Client: What surface does this nanobody cover on the target, a cupin domain-containing protein from Betaproteobacteria?

The target sequence is: MSKIVVVKNPSQEKLNELGVSKWAIWEKEVSKFPIDFGSTECAYVLDGEILVTPKGGEPVRIVAGDLVAFHAGLDSQWEVIKPLRKHYSYDFPNGF

The starting nanobody is: EVQLVESGGGLVQAGGSLRLSCVASGITGTWDDLAWYRQPPGNERDWVATIFGTKTIYADSVKGRFTVSRDNAKNTLYLQMNSLEPEDTATYYCWDKKRLIWGQGTLVTVSS

Co-folded model of the target and the binder:
Amino acid sequence: MSKIVVVKNPSQEKLNELGVSKWAIWEKEVSKFPIDFGSTECAYVLDGEILVTPKGGEPVRIVAGDLVAFHAGLDSQWEVIKPLRKHYSYDFPNGF
Amino acid sequence: EVQLVESGGGLVQAGGSLRLSCVASGITGTWDDLAWYRQPPGNERDWVATIFGTKTIYADSVKGRFTVSRDNAKNTLYLQMNSLEPEDTATYYCWDKKRLIWGQGTLVTVSS
């Protein structure tokens, strides 16, 4: 079962329902690093490009306009290919 | 350069309590999205708790026994551990996810 779920170019209505505009901002320059997720993170990518590879899994490409869930228990290796700017939160409505 | 230093670990009997501290130095800007992890002997590092804004989130194995908190004036993250069990034996690490920085760890040993 995939621990990374990507929704390409979600509607503004969906983003409003989630409250994305109120979420924190995270930025990261071109780099590589591991991230393990203890709890589910939902993110909306404003700018940039990353490749996220789950331990033992296939790499997932994520770009500006993507809404993504990184589900609890995900151990991953990140590569920031283009400087990243994203909204993110651990506190969001069900249904993602 | 930001550094995180944990303290407060030690040997405690089952049923006991400990409070861990993680002191950050070199912080500029907000200090948020912080976590405690632990690494039991011979095992991988496991998530324990996260503090994010006003929210606290806990692994199921520690809910009701552990409490994460912070003192922003002192740049210190705390983990209050109650009702300790031998399975809580681990090196406990402070994690600043925003900056991708780990502390050095503090050892907690819970004897039966």
């Amino acid at each position: 079962m995939s621990k990374i779920v990507v929704v390409k170019n979600p509607s503004q209505e969906k983003l409003n329902e989630l409250g994305v505009s109120k979420w924190a901002i995270w930025e990261k320059e071109v780099s590589k690093f591991p991230i393990d997720f203890g709890s589910t993170e939902c993110a909306y990518v404003l700018d940039g490009e990353i490749l996220v590879t789950p331990k033992g899994g296939e790499p997932v490409r994520i770009v500006a306009g993507d809404l993504v869930a990184f589900h609890a228990g995900l151990d991953s290796q990140w590569e920031v290919i283009k400087p990243l700017r994203k909204h993110y939160s651990y506190d969001f409505p069900n249904g993602f | 350069e930001v550094q995180l230093v944990e303290s407060g670990g030690g040997l405690v009997q089952a049923g006991g309590s400990l409070r861990l501290s993680c002191v950050a130095s070199g912080i500029t800007g907000t200090w948020d999205d912080l976590a405690w992890y632990r690494q039991p002997p011979g095992n991988e590092r496991d998530w324990v708790a996260t503090i994010f804004g006003t929210k606290t989130i806990y692994a199921d194995s520690v809910k009701g026994r552990f409490t994460v908190s912070r003192d922003n004036a002192k740049n210190t993250l705390y983990l209050q551990m109650n009702s300790l069990e031998p399975e809580d034996t681990a090196t406990y690490y402070c994690w600043d996810k925003k900056r991708l920085i780990w502390g050095q760890g503090t050892l907690v040993t819970v004897s039966s």

Consultant: It covers several strands and neighbouring loops, where aromatic side chains lie among charged ones. The binder's CDR1 and CDR2 loops meet target Tyr88 and Tyr90, CDR3 reaches target Trp26, Lys28, Phe33 and Ile35, and the framework contacts target Asp36, Gly38, Ser39 and Lys55. All structures and outcomes here are predictions, with no measurements behind them.

Client: What does the first round, F52E/I57R, do?

Consultant: Binder Phe52 rests against target Ala24, Tyr88, Ser89 and Tyr90, and binder Ile57 against Ser39 and Tyr90. The pair is predicted to destabilize the complex severely, leaving no reliable binding mode. Charges probably suit this aromatic patch poorly, though neither substitution is isolated.

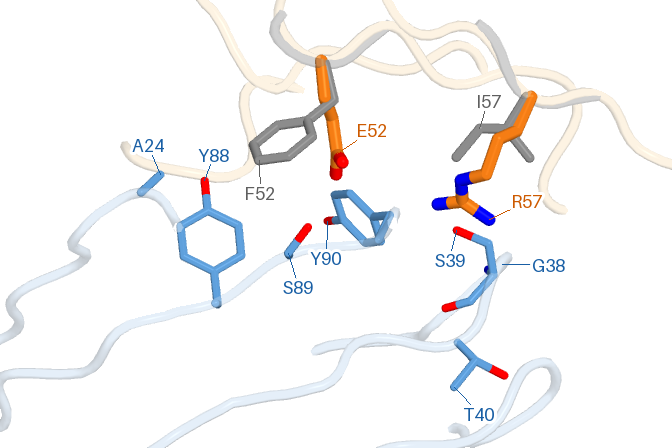
F52E/I57R is overlaid on the earlier pose near target Ser39, Tyr88 and Tyr90, with old side chains gray, new ones orange and target residues blue. Dashes in these pictures mark polar contacts in a single prediction; the description keeps to bonds found in a majority of the models.

Client: And L34N?

Consultant: Binder Leu34, in CDR1, has no consistent target contact. The predicted effect is positive, making this the current lead. Asn34 has none either, but the backbone hydrogen bond to target Trp26 passes from binder Lys98 to Lys97, which also nears target Lys86. An indirect loop adjustment may be responsible.

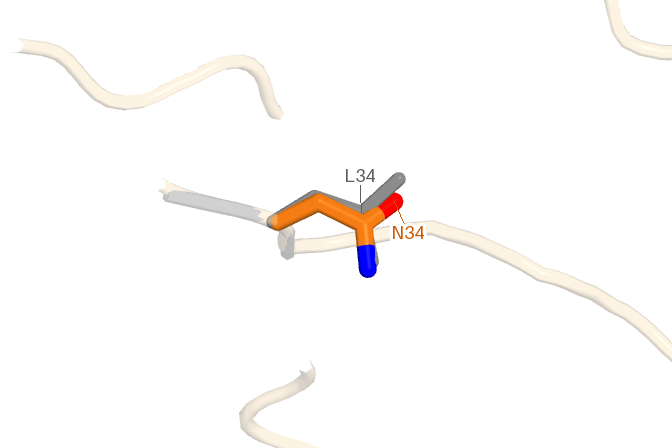
L34N is shown with no target residue close enough to draw.

Client: What about D33Y/I57T?

Consultant: Binder Asp33, in CDR1, nestles against target Tyr88 and Tyr90 and hydrogen-bonds to both, while binder Ile57 touches Ser39 and Tyr90. The modelled interface deteriorates sharply, and the nanobody's placement becomes uncertain. A bulky tyrosine may disrupt those bonds, and threonine offers less nonpolar surface.

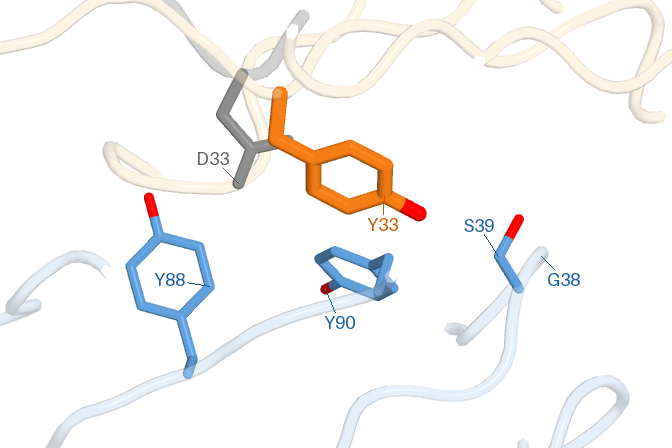
D33Y is shown with target Gly38, Ser39, Tyr88 and Tyr90.

Client: How does D33N/F52I fare?

Consultant: Both original binder residues contact target Tyr88 and Tyr90. Replacing them is predicted to impair binding greatly, and no dependable arrangement emerges. Asparagine keeps aspartate's size without its charge, and isoleucine lacks a ring; either could matter.

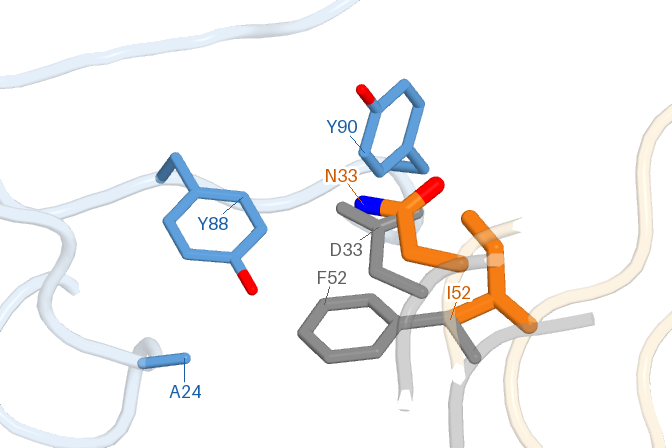
D33N/F52I is shown with target Ala24, Tyr88 and Tyr90.

Client: And D33Y/K98M?

Consultant: Binder Asp33 bonds to the two target tyrosines, whereas Lys98, in CDR3, only grazes target Trp26. The predicted effect is strongly negative, with no trustworthy contacts to inspect. Suspicion falls on D33Y, common to two setbacks, although it never appears alone.

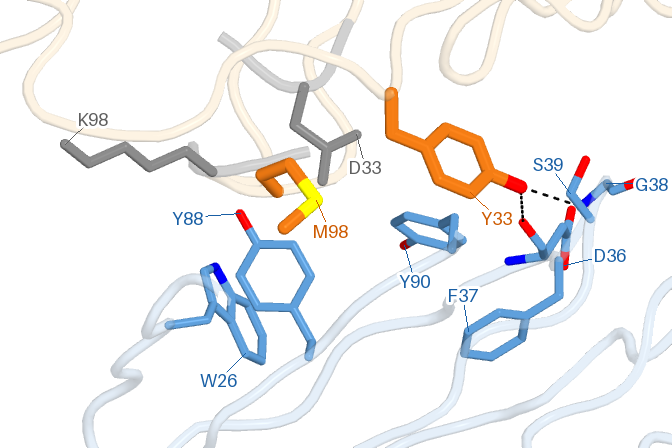
D33Y/K98M is shown with target residues including Trp26, Tyr88 and Tyr90.

Client: What happens with T50I?

Consultant: Binder Thr50, in CDR2, lightly brushes target Tyr90. The substitution is predicted to diminish binding drastically, leaving the geometry unresolved. So faint a contact doesn't explain this; perhaps the site needs the hydroxyl or lacks room.

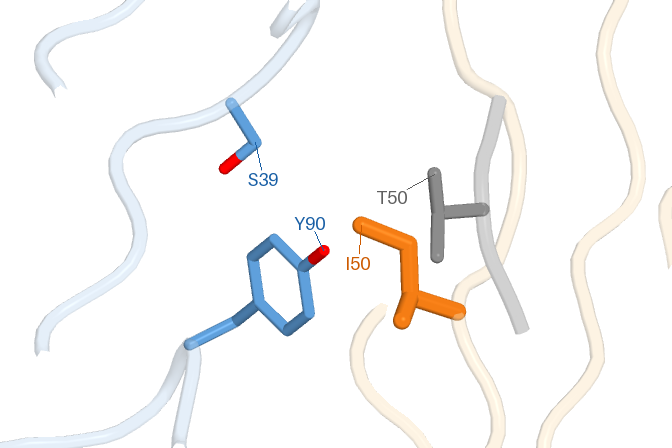
T50I is shown beside target Ser39 and Tyr90.

Client: What does F52V do?

Consultant: It removes the binder ring lying against target Ala24, Tyr88 and Tyr90. The modelled interface deteriorates badly, and no credible placement remains. Valine probably cannot fill the space left in this design.

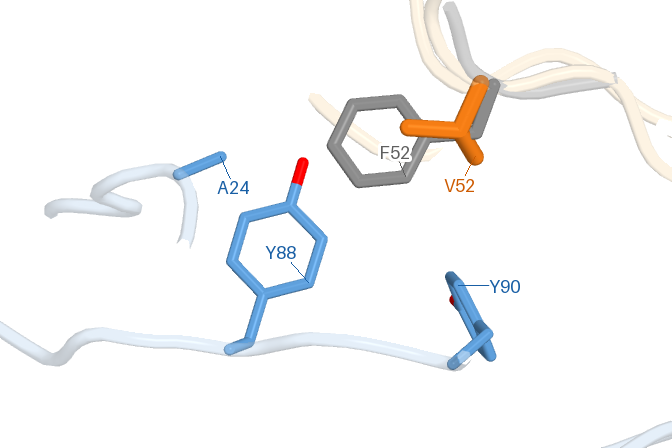
F52V is shown with target Ala24, Tyr88 and Tyr90.

Client: And F52I by itself?

Consultant: The same Phe52 contacts are at stake. The predicted effect is negative, though less so than with valine. Binder Ile52 keeps only target Tyr90, suggesting partial replacement of the ring's packing. This milder loss also implies that D33N adds harm in the earlier pair.

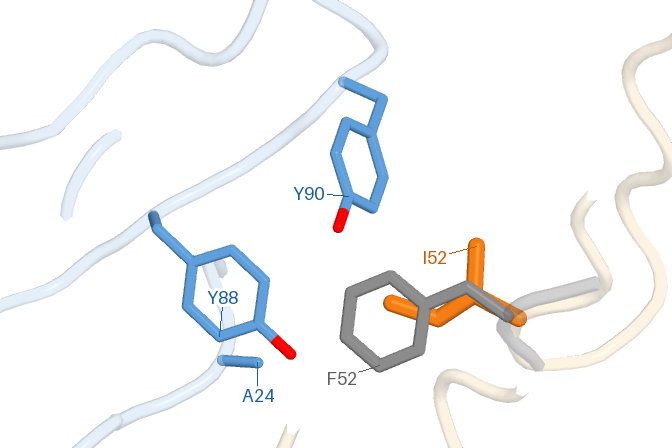
F52I is shown with target Ala24, Tyr88 and Tyr90.

Client: How about K55R?

Consultant: Binder Lys55, in CDR2, touches target Tyr90 and forms a salt bridge with Asp91. Predicted binding is essentially unchanged, so the current lead stays. Arg55 loses the tyrosine contact but keeps the bridge, so either positive side chain seems adequate.

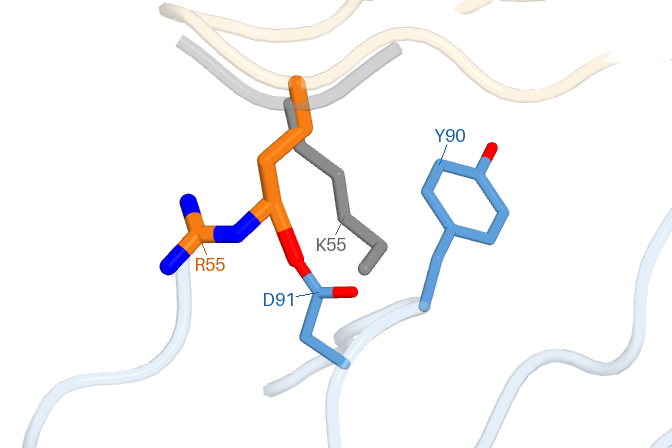
K55R is shown beside target Tyr90 and Asp91.

Client: What comes of D32E?

Consultant: Binder Asp32, in CDR1, makes no lasting contact with the target. This substitution is predicted to improve binding and joins L34N in the current lead. The longer Glu32 just reaches target Ala24, and binder Phe52 regains target Ser89, which may reflect a slightly closer fit.

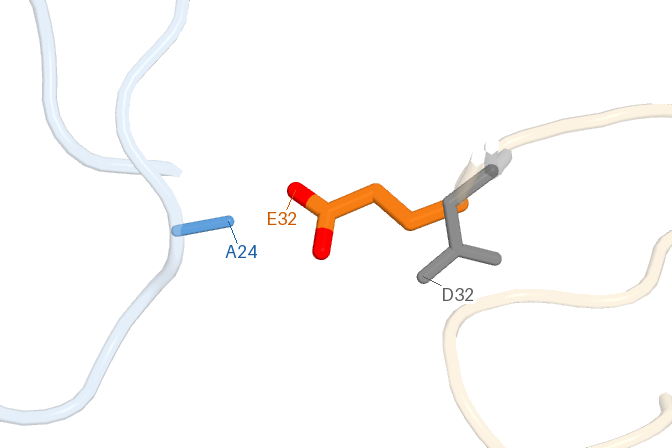
D32E is shown near target Ala24.

Client: And the same exchange next door, D33E?

Consultant: Binder Asp33 still hydrogen-bonds to target Tyr88 and Tyr90. Lengthening it is predicted to destabilize the complex greatly, with no convincing pose left. Since the charge is preserved, those bonds probably depend on aspartate's exact reach.

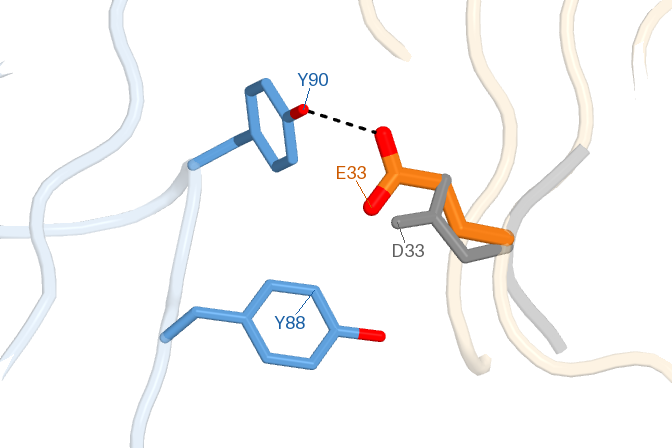
D33E is shown with target Tyr88 and Tyr90.

Client: What about R99Q?

Consultant: Binder Arg99, in CDR3, skims target Lys28. The predicted effect is neutral, and the substitution isn't kept. Gln99 makes the same marginal contact, suggesting that charge matters little here.

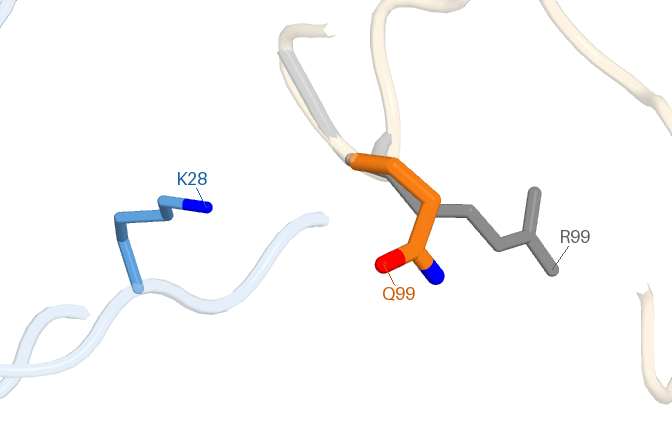
R99Q is shown near target Lys28.

Client: How does F52G/K55R turn out?

Consultant: Binder Phe52 covers target Ala24 and Tyr88 through Tyr90, while binder Lys55 pairs with target Asp91. Together the substitutions are predicted to impair binding severely, and the complex is poorly defined. K55R is neutral in the earlier lead, so glycine, flexible and without a side chain, is the likelier cause.

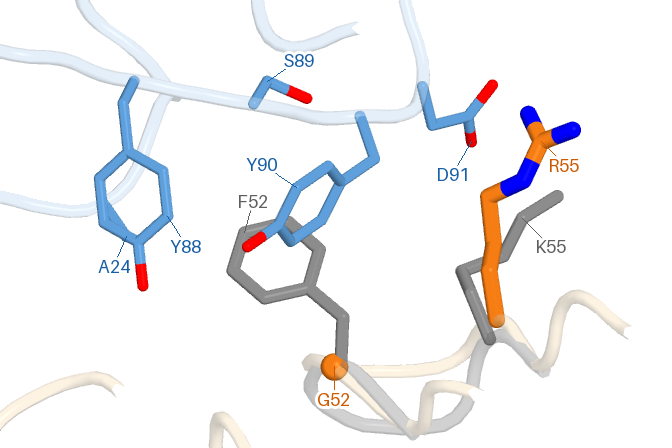
F52G/K55R is overlaid on the earlier pose near target Ala24, Tyr88, Tyr90 and Asp91.

Client: And W31F/F52L?

Consultant: Binder Trp31, in CDR1, has no regular target partner, and Phe52 sits on the patch just described. The predicted effect is heavily negative, without a reliable bound structure. Leucine may fit the tyrosines poorly, or Trp31 may support its loop; this round cannot separate the two.

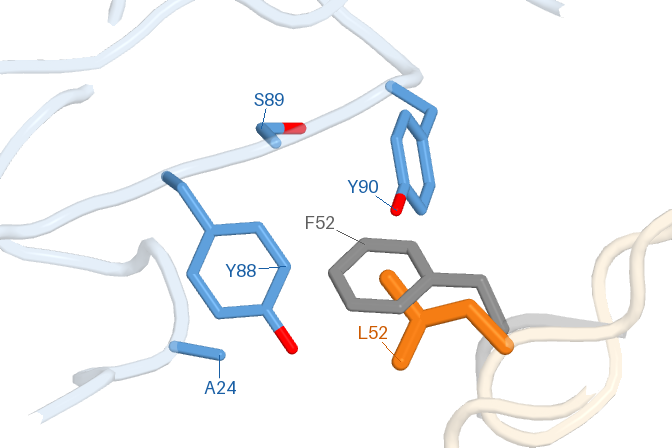
F52L is shown with target Ala24, Tyr88, Ser89 and Tyr90.

Client: What does F52A/L100I do?

Consultant: Besides that same ring, it replaces binder Leu100 in CDR3, which lies against target Trp26, Lys28, Phe33 and Ile35. The modelled interface improves, and both substitutions enter the current lead. Ile100 keeps leucine's partners. Ala52 touches only target Tyr90, against which binder Thr50 and Lys55 now settle too. Binder Lys55 loses its salt bridge, and binder Lys97 its hydrogen bond to Tyr90. Repacking may outweigh these losses, but the contacts alone don't explain the gain.

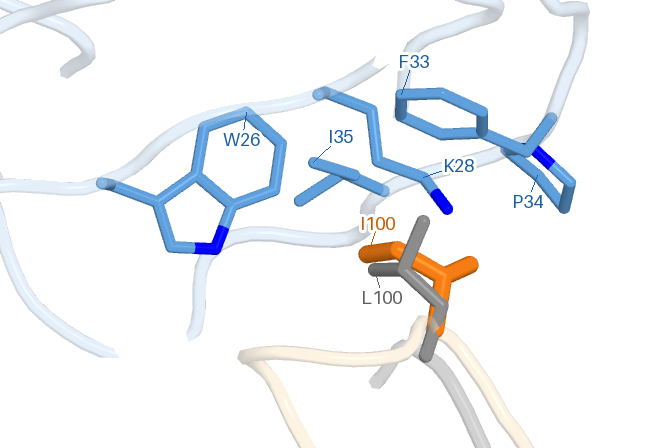
L100I is shown with target Trp26, Lys28, Phe33, Pro34 and Ile35.

Client: What about K97L?

Consultant: Binder Lys97, in CDR3, lies along target Trp26 and Tyr88, makes a backbone hydrogen bond to Trp26, and forms a salt bridge with target Glu41 near Lys86. Leucine is predicted to diminish binding sharply, leaving no clear docking position. Losing the bridge probably costs more than relieving repulsion from Lys86 gains.

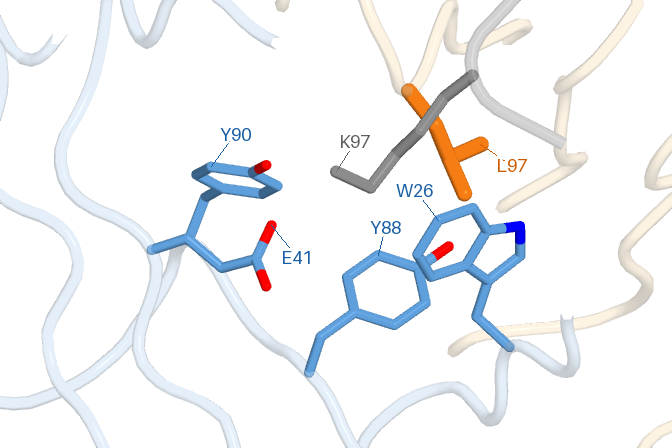
K97L is shown with target Trp26, Glu41, Tyr88 and Tyr90.

Client: And I100L?

Consultant: This restores leucine where binder Ile100 meets target Trp26, Lys28, Phe33 and Ile35. The predicted effect is strongly negative, and the pose becomes unreliable. That isolates isoleucine as important when binder Ala52 is present, perhaps because branching nearer the backbone fits this patch better or steadies CDR3.

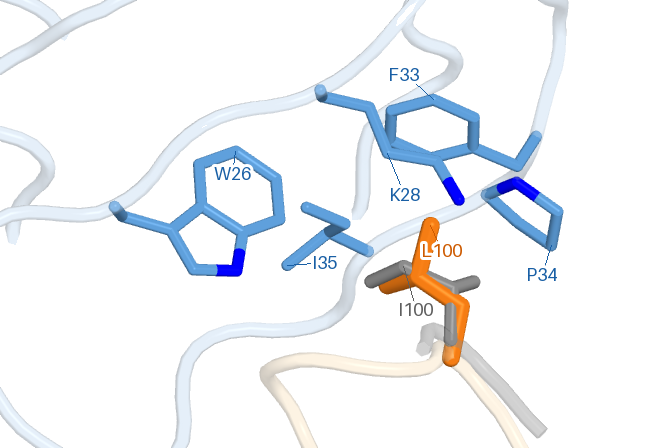
I100L is shown with target Trp26, Lys28, Phe33, Pro34 and Ile35.

Client: How does K98E/I100L compare?

Consultant: Binder Lys98 brushes target Trp26, Glu27 and Lys28, beside the patch under binder Ile100. The pair is predicted to impair binding, though less than I100L alone. Glu98 gains a backbone hydrogen bond to target Lys28, while Leu100 misses Ile35. Target Tyr90 regains its bond to binder Lys97 but loses packing with Thr50. Glutamate seems to compensate partly, possibly helped by Lys28's opposite charge.

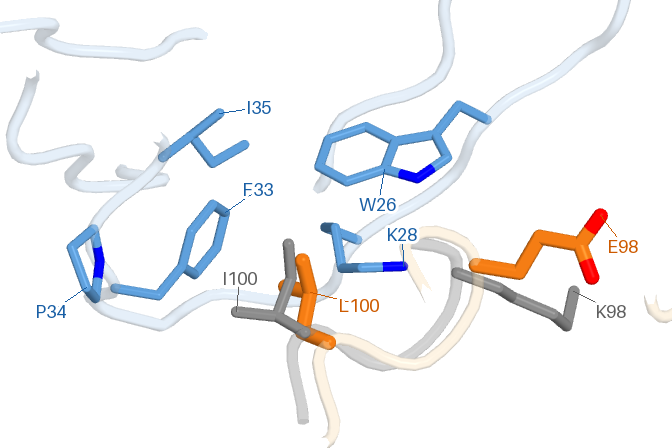
K98E/I100L is shown with target Trp26, Lys28, Phe33, Pro34 and Ile35.

Client: Which design is best overall?

Consultant: The one carrying D32E/L34N/F52A/L100I, a combination predicted to boost binding greatly over the start.

Its sequence is: EVQLVESGGGLVQAGGSLRLSCVASGITGTWEDNAWYRQPPGNERDWVATIAGTKTIYADSVKGRFTVSRDNAKNTLYLQMNSLEPEDTATYYCWDKKRIIWGQGTLVTVSS

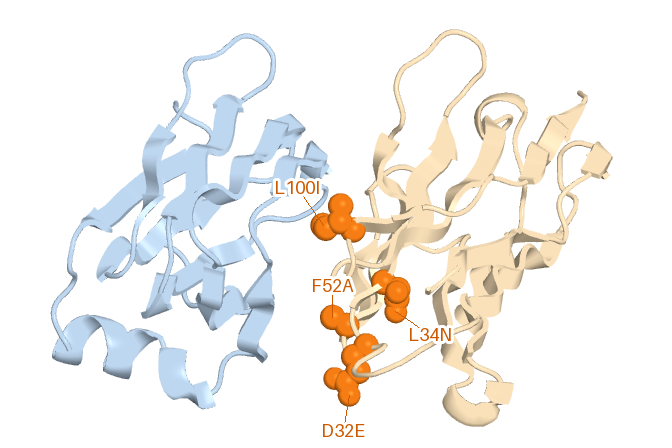
The final complex shows the target in pale blue, the binder in pale orange and the side chains that differ from the start as orange spheres.

Client: So what does this target want from a binder?

Consultant: The predictions favor a close fit on two aromatic patches. At target Tyr88 and Tyr90, they favor the short, charged binder Asp33, with Thr50 and nonpolar Ile57 alongside. At target Trp26, Phe33 and Ile35, they favor hydrophobic binder Ile100, while binder Lys97 supplies a long, positive side chain for target Glu41. Binder position 52 does best as phenylalanine when Leu100 is present, yet alanine serves with Ile100. Binder Glu32 and Asn34 appear to help indirectly, and framework Tyr37, Glu44 and Trp47 make contacts whose importance is untested.

Binder positions 55 and 99 tolerate arginine and glutamine respectively. The predictions argue against replacing Asp33, putting isoleucine at 50 or leucine at 97, and shrinking Phe52 while keeping Leu100.